Mutating a nanobody against the pyocin activator protein PrtN

The target is PrtN, a protein from Pseudomonadota that activates pyocin production. The binder is a nanobody, and its site on the target is a largely hydrophobic patch of helical surface with adjoining loop and strand residues.

Target sequence: MECTTLKTVFLLMAQYDARAVIPIEWVARDFFSHLTADNLVRKISAGAIALPLVRMEDSVRSAKGISLLDLAAYIDRRVEAARKECRQLTGQGGR

Starting nanobody sequence: QVQLQESGGGLVQAGGSLRLSCKASGILLSDYYVTWYRQAPGKERELVALIYPDGETETVDSVKGRFTISRDNVQNTVYLEMNNLKPEDTAVYYCNALGAVTGASYWGQGTQVTVSS

Modelled complex:
Amino acid sequence: MECTTLKTVFLLMAQYDARAVIPIEWVARDFFSHLTADNLVRKISAGAIALPLVRMEDSVRSAKGISLLDLAAYIDRRVEAARKECRQLTGQGGR
Amino acid sequence: QVQLQESGGGLVQAGGSLRLSCKASGILLSDYYVTWYRQAPGKERELVALIYPDGETETVDSVKGRFTISRDNVQNTVYLEMNNLKPEDTAVYYCNALGAVTGASYWGQGTQVTVSS
Repeated sequence: MECTTLKTVFLLMAQYDARAVIPIEWVARDFFSHLTADNLVRKISAGAIALPLVRMEDSVRSAKGISLLDLAAYIDRRVEAARKECRQLTGQGGR
Repeated sequence: QVQLQESGGGLVQAGGSLRLSCKASGILLSDYYVTWYRQAPGKERELVALIYPDGETETVDSVKGRFTISRDNVQNTVYLEMNNLKPEDTAVYYCNALGAVTGASYWGQGTQVTVSS
């Protein structure tokens, strides 16, 4: 758990040069390649994707992004959910 | 006012060693993810090493076993110990601090490391 969390932050800092807020277009390109940036924003706003959306202003036209640290935490949650599913499918949860 | 100041760079022969320092004021580095990046002429900046708030560390494969990142909380300073230096390690080395709670990102101005053959 801790090891996976530490590795994700390291990788994101390497990819984005310790950028505090990653532009939403980059998040979509790099982690949600099945979605456009607009579709990603809509899914986040509807609560379908549990990522806090950062708006640089109080305008709907404002530049939008995701905190690097929030993205790391989100990735770690998705990976842990996948590990749990894998354990269940391979019978490691027991009978 | 937050400031990061790198020092310890210089000219060294291949196989030599240097220790870089990143001294902070205005923040406590133990509350930050602290990284060393480097940028060689004509190349993109690349991450070299990271120390976490809890003191765990990571290094990239190209410098693993040669470079060590560490932190002195009393001096509020993060170090990069560089051993067995190679000409390809020649770059400007930058310190970055990213707030573990705030996400605020601060950069130093860099220190030049030149490794001669």

Residues are numbered sequentially along each chain, with no antibody numbering scheme. All structures and changes in binding described here are computed predictions, and none is confirmed by measurement.

In the starting model, the binder's Y33, T35, L47, L50, Y52, E58 and L98 cover the target's helical residues L6, V9, F10, M13, A14 and L69. The binder's Y37, N96, S105 and W107 meet the target's loop residues D17, A18 and A20. Every mutation is in the binder, and each mutant is compared with the parent sequence, meaning the best design up to that point.

1. What effect does E58->K + G103->Y have on affinity for the target? No discernible effect is predicted. In CDR2, K58 lies against the target's F10 as the glutamate did, which suggests that this contact uses the aliphatic stem common to both. In CDR3, G103 only grazes the target's A20 and L69, whereas tyrosine reaches its V21, V54 and S67. The framework residue W107, however, loses the target's D17. Gains and losses may cancel, and the parent sequence stays.

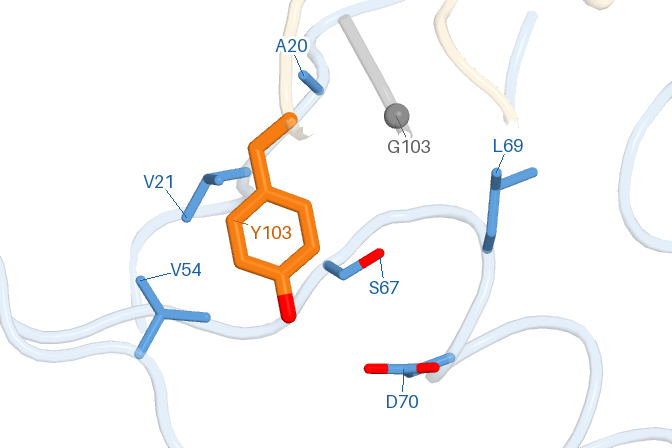
G103->Y near the target's V21, V54 and S67, with the old side chain gray, the new one orange and target residues blue, as in all the close-ups. These views use one predicted model apiece and draw its polar contacts as dashes; the text counts only contacts that most of the models share.

2. Does the Y33->R + L50->T mutant retain less affinity than the parent sequence? Yes, it is predicted to retain far less. In the parent, Y33 of CDR1 rests on the target's V9, M13 and L69, and L50 of CDR2 covers its F10 and M13. The mutant cannot be placed reliably on the target. Putting a charge and a small polar group against this hydrophobic surface is a likely cause, though their shares cannot be separated.

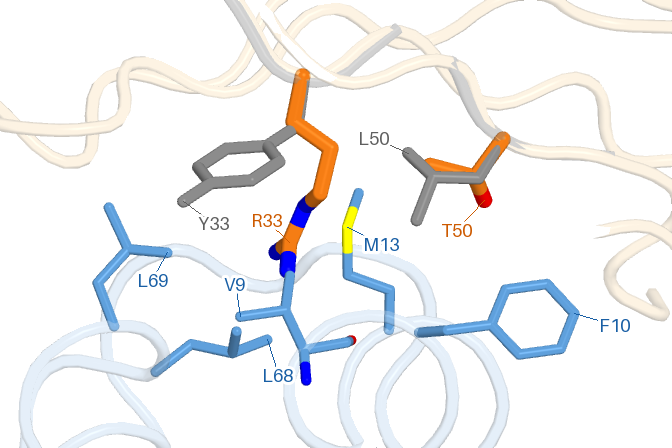
Y33->R + L50->T laid onto the parent's pose, beside the target's V9, F10, M13 and L69.

3. Does the binder bind better with Y33->V + E58->I? No, the prediction is worse. The mutant has no dependable binding geometry, so its contacts cannot be read. Valine is hydrophobic but may be too short to span the target's V9, M13 and L69 as tyrosine does. Isoleucine also puts a branched side chain beside the target's F10, and either change could be responsible.

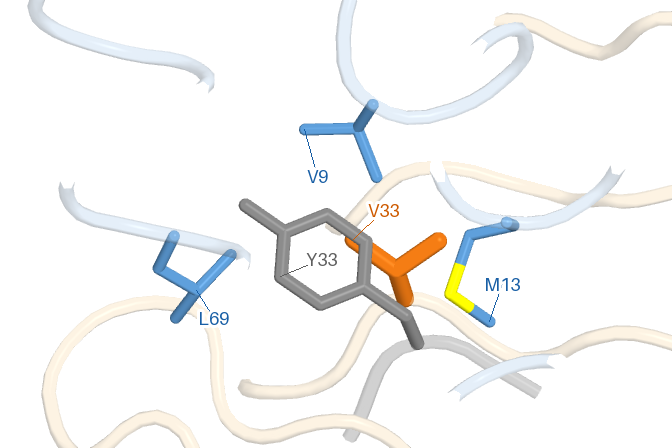
Y33->V with the target's V9, M13 and L69.

4. Is L50->R + Y52->W + G103->R beneficial, detrimental or neutral? It is predicted to be strongly detrimental. The parent's Y52, in CDR2, leans on the target's L6 and hydrogen bonds to its backbone. The mutant enlarges that ring, adds a charge at 103 and replaces the leucine over the target's F10 and M13 with arginine. No trustworthy complex emerges. Burying R50 would plausibly be costly, but it is only one of three suspects.

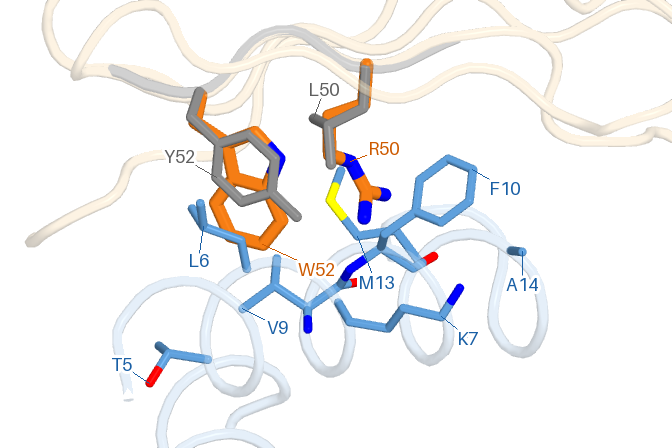
L50->R + Y52->W laid onto the parent's pose, near the target's L6, F10 and M13.

5. What does Y33->F + Y52->A + G99->E mean for target engagement? Probably no change, according to the model. F33 keeps the target's V9 and L69 and trades its M13 for L6, so the tyrosine hydroxyl seems dispensable. A52 gives up the backbone hydrogen bond and hardly reaches the target's L6, but the binder's L50 and E58 now contact that leucine, and E58 forms a salt bridge with the target's K7. E99 in CDR3, like the glycine, only brushes the target's L69. The new contacts may offset the lost ones, and the parent sequence is kept.

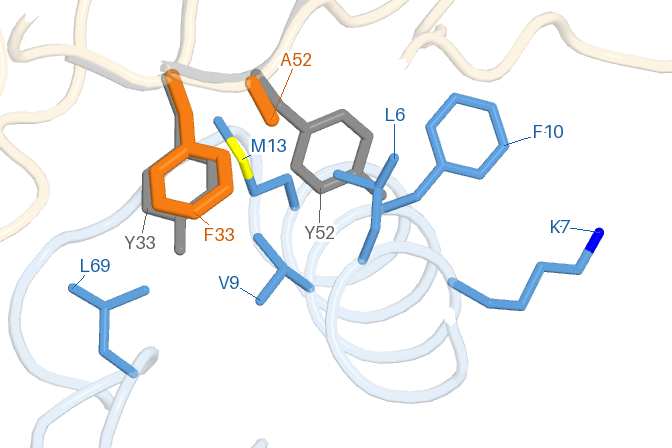
Y33->F + Y52->A with the target's L6, K7, V9, M13 and L69.

6. What's the verdict on Y52->P + S105->D? Unfavourable, with much weaker binding predicted. The parent's S105, in CDR3, hydrogen bonds to the backbone of the target's A18 and touches its A20. Aspartate would bring a negative charge to a loop that already carries the target's D17, while proline could distort CDR2. Both explanations are tentative, because the model finds no settled position for this mutant.

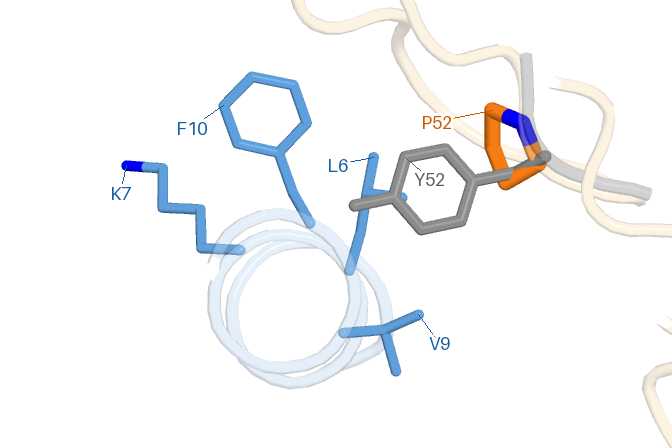
Y52->P with the target's L6, K7, V9 and F10.

7. How does V34->T + Y52->D + A104->G affect affinity? Predicted affinity increases. D52 still touches the target's L6, without the backbone hydrogen bond, and the binder's L50 and E58 close in on that leucine as they did with A52. A smaller residue at 52 seems to leave them room. The binder's W107 gains the target's A18, while Y33 loses the target's M13. T34 in CDR1 makes no steady contact, and G104 in CDR3 just skims the target's A20. Credit cannot be divided, and all three mutations enter the parent sequence.

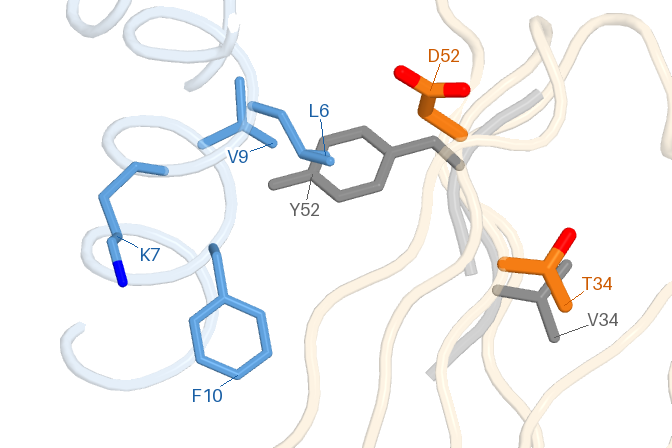
Y52->D + V34->T with the target's L6, K7, V9 and F10.

8. Does G99->S + S105->P leave less affinity than the new parent sequence has? Yes, much less is predicted. P105 touches the target's A18 but has neither a hydroxyl nor a backbone NH, and the hydrogen bond disappears. The binder's N96 also loses the target's A18, and T35 loses its M13. S99 remains only marginally in touch with the target's L69, which the binder's A100 now contacts. The pattern suggests a shifted CDR3 that fits the target loop poorly.

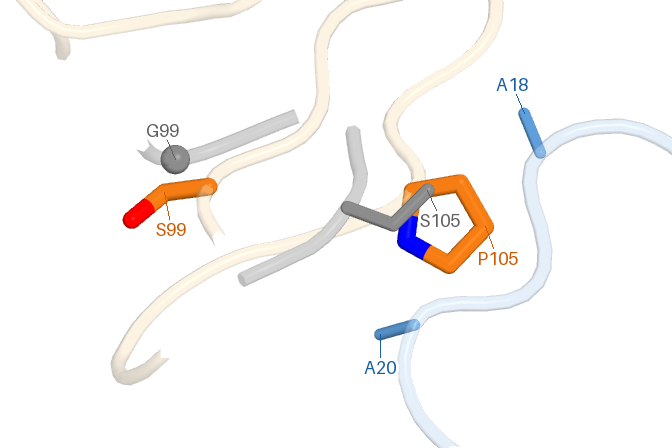
S105->P + G99->S with the target's A18 and A20.

9. Is binding better with Y33->E + E58->Y? No, it is predicted to be far worse. In this parent, Y33 lies against the target's L6, V9 and L69, and E58 against its L6 and F10. The mutant yields no reliable arrangement. A carboxylate is a poor match for the aliphatic surface facing position 33, although a ring at 58 might also crowd the interface.

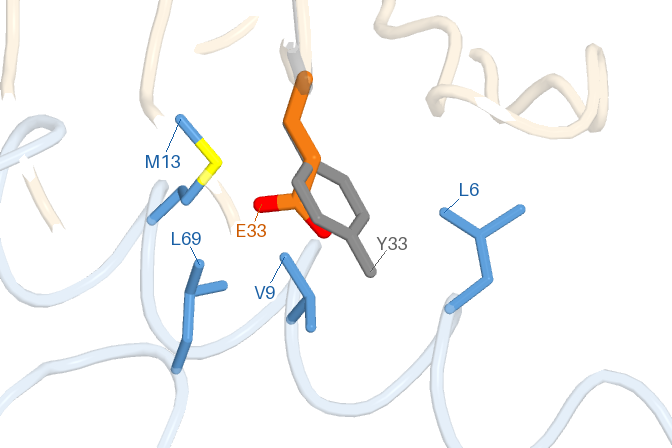
Y33->E laid onto the parent's pose, facing the target's L6, V9, M13 and L69.

10. Which label fits Y33->E + G104->N: beneficial, detrimental or neutral? Detrimental, by a large predicted margin. Again the binder's position on the target is uncertain. N104 replaces a glycine at the fringe of the target's A20 and may contribute. Still, E33 now fares badly with two different partners, which points to the charge or the missing ring at 33.

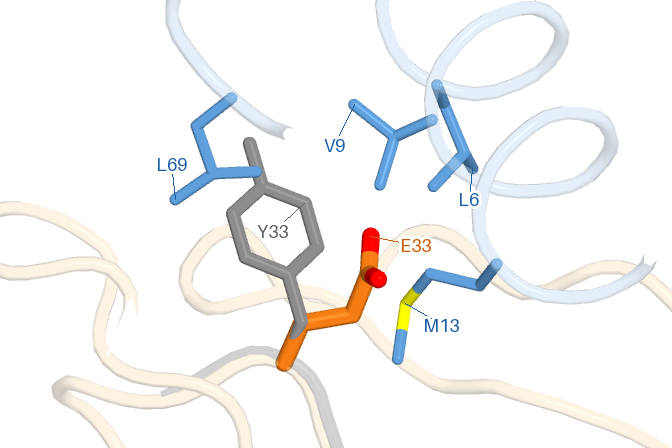
Y33->E from this mutant, laid onto the parent's pose near the target's L6, V9 and L69.

11. What is the consequence of L28->T + D52->Y for target engagement? Probably weaker engagement, in the model. Position 28 in CDR1 has no steady target contact with either side chain. The restored Y52 lies against the target's K7 instead of L6. The binder's L50 and E58 lose the target's L6, and W107 loses its A18, undoing the contacts gained in mutant 7. This supports the idea that a large ring at 52 obstructs the closer fit.

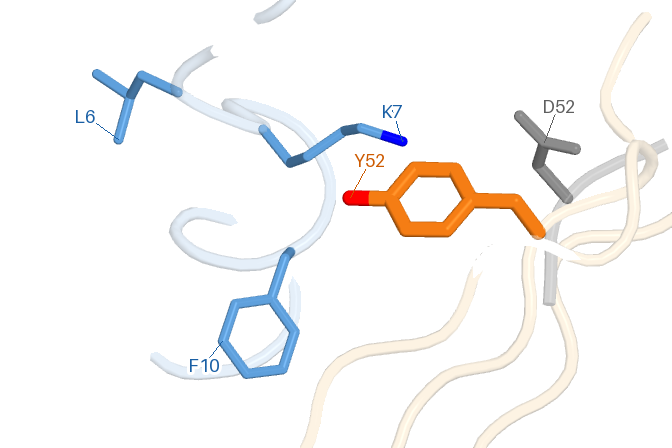
D52->Y with the target's L6, K7 and F10.

12. What's the verdict on L28->T + G103->L? Favourable: predicted binding improves. Where glycine scarcely meets the target's A20, leucine sits against V21 on a target strand, adding hydrophobic contact at the edge of the site. T28 again makes no steady contact, so L103 is the likelier source of the gain, though it is not tested alone. The tyrosine in mutant 1 also reaches the target's V21 with no net benefit, so that contact is no guarantee. Both mutations join the parent sequence.

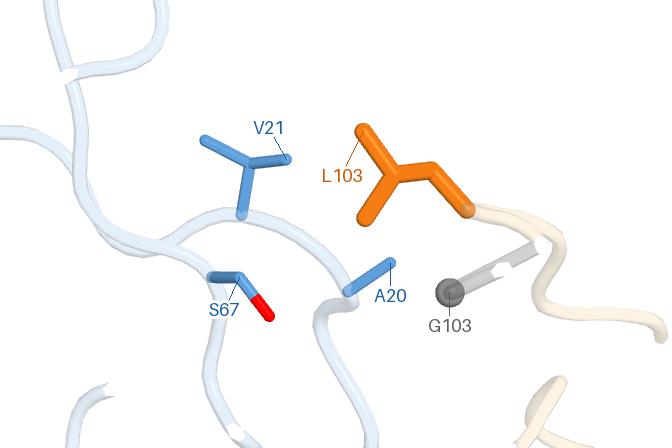
G103->L with the target's A20, V21 and S67.

13. What does D52->N + V101->T do to affinity? Affinity is predicted to increase. N52 keeps the contact with the target's L6 at about the same size but without the charge, which may suit a leucine neighbour better. The binder's E58 gains a salt bridge with the target's K7. T101 in CDR3, like the valine before it, has no steady contact, so the interface does not reveal its role. Both mutations are carried into the parent sequence.

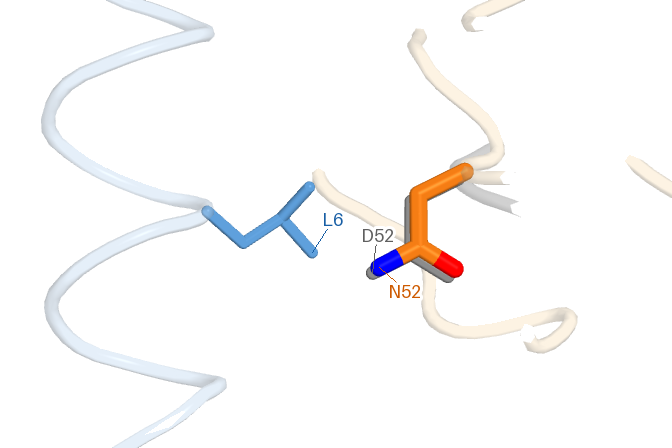
D52->N beside the target's L6.

14. Does the D31->L + E56->K + S105->Q mutant retain less affinity than the parent sequence? Yes, far less in the prediction. Position 31 in CDR1 still has no steady contact, and position 56 in CDR2 still only grazes the target's L6. Q105 keeps the hydrogen bond to the target's A18 backbone and adds contact with its A20. However, the binder's N96 loses the target's A18, and L47 loses its M13. The longer side chain may push the surfaces apart, and K56 may be unwelcome near the target's K7.

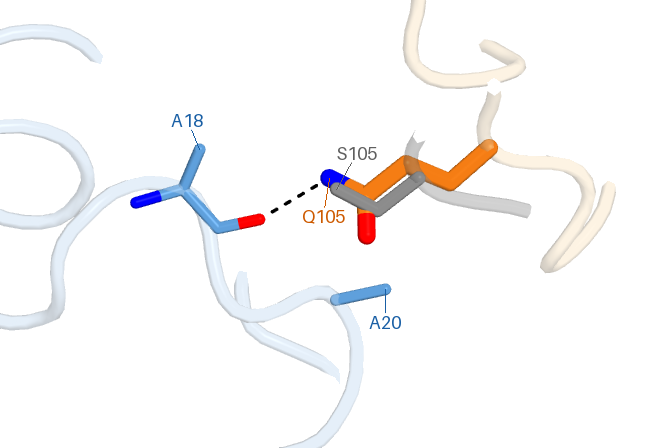
S105->Q with the target's A18 and A20.

15. Does the binder hold the target better with T35->V + S105->H? No, it is modelled as much worse. V35 in CDR1 touches the target's M13 just as threonine does. H105 behaves like the glutamine, keeping the hydrogen bond to the target's A18 and reaching its A20, while the binder's N96 again loses the target's A18. The repeat suggests that bulk at 105 displaces a useful neighbour, although losing the T35 hydroxyl could matter too.

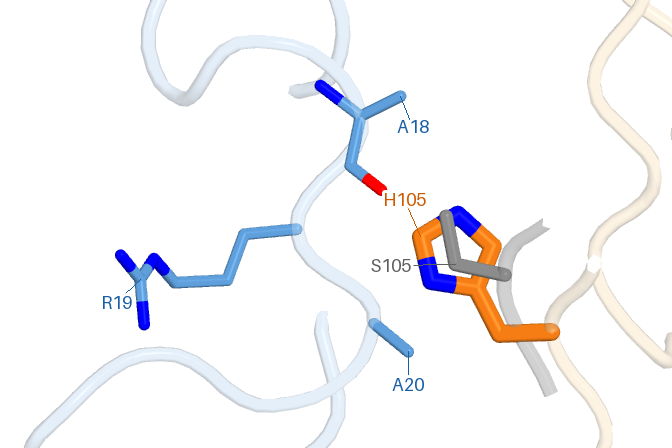
S105->H with the target's A18, R19 and A20.

16. Would you call L50->I + T57->S + S105->T beneficial, detrimental or neutral? Detrimental is the prediction. I50 keeps the target's L6 and F10, and S57 in CDR2 stays at the margin of the target's L6. T105 preserves the hydrogen bond to the target's A18 and adds its A20. Nothing is visibly lost, so the contacts do not explain the decline. Branching close to the backbone at 50 or 105 may subtly spoil the fit.

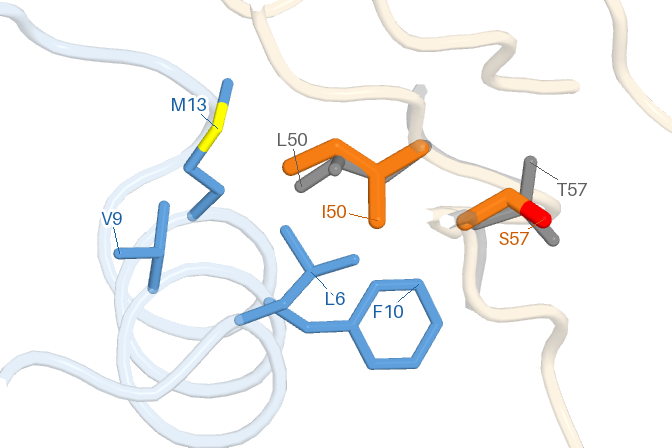
L50->I + T57->S with the target's L6, V9, F10 and M13.

17. What follows for target engagement from T35->D + D54->Y? Probably much weaker engagement, as computed. The parent's T35 touches the target's M13, while D54 in CDR2 has no steady contact. The mutant gives no credible model of the complex. A carboxylate buried beside methionine is the more plausible cause, though an effect of Y54 on the loop cannot be excluded.

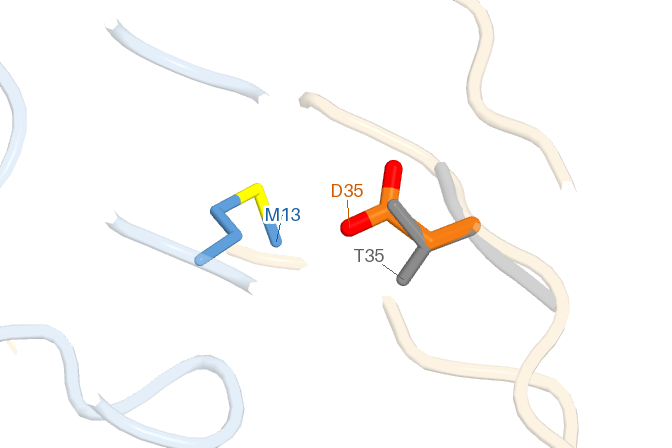
T35->D laid onto the parent's pose, beside the target's M13.

The best design overall is mutant 13, which differs from the start by L28->T + V34->T + Y52->N + V101->T + G103->L + A104->G. It is predicted to bind far better than the starting nanobody, and its interface is modelled with confidence.

Final nanobody sequence: QVQLQESGGGLVQAGGSLRLSCKASGITLSDYYTTWYRQAPGKERELVALINPDGETETVDSVKGRFTISRDNVQNTVYLEMNNLKPEDTAVYYCNALGATTLGSYWGQGTQVTVSS

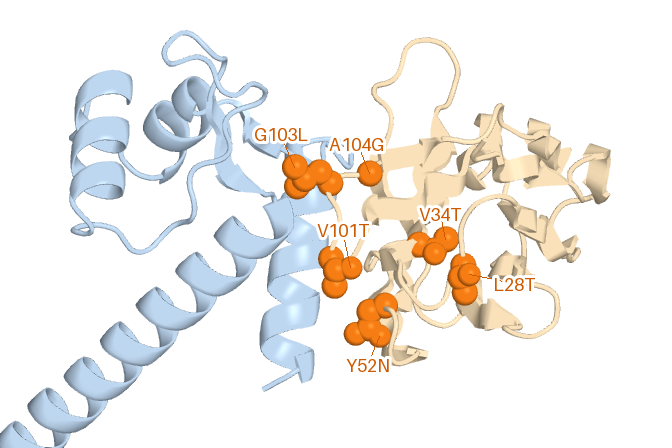
The whole final complex, with the target pale blue, the binder pale orange and the side chains that differ from the start as orange spheres.

What does this target want from a binder? The predictions favor hydrophobic cover for its L6, V9, F10, M13 and L69. On the binder, that means an aromatic ring at 33, leucines at 47, 50 and 98, and a small, uncharged threonine at 35. Position 52 does best with a compact residue such as asparagine, which appears to let L50 and E58 reach the target's L6, while E58 also pairs with the target's K7. Leucine at 103 extends the cover to the target's V21.

At the target's D17 to A20 loop, the predictions favor a close fit with polar anchors. The binder's Y37 hydrogen bonds to the backbone of the target's M13 and A18, and S105 to that of A18. The binder's N96 and W107 sit against the loop, and its R45 forms a salt bridge with the target's D17.

The predictions argue against charges at binder positions 33, 35 and 50, a large ring at 52, and replacing serine at 105, even with a residue that keeps the hydrogen bond and adds contact. Every mutant carries several mutations, so these preferences are inferences from recurring patterns and contacts.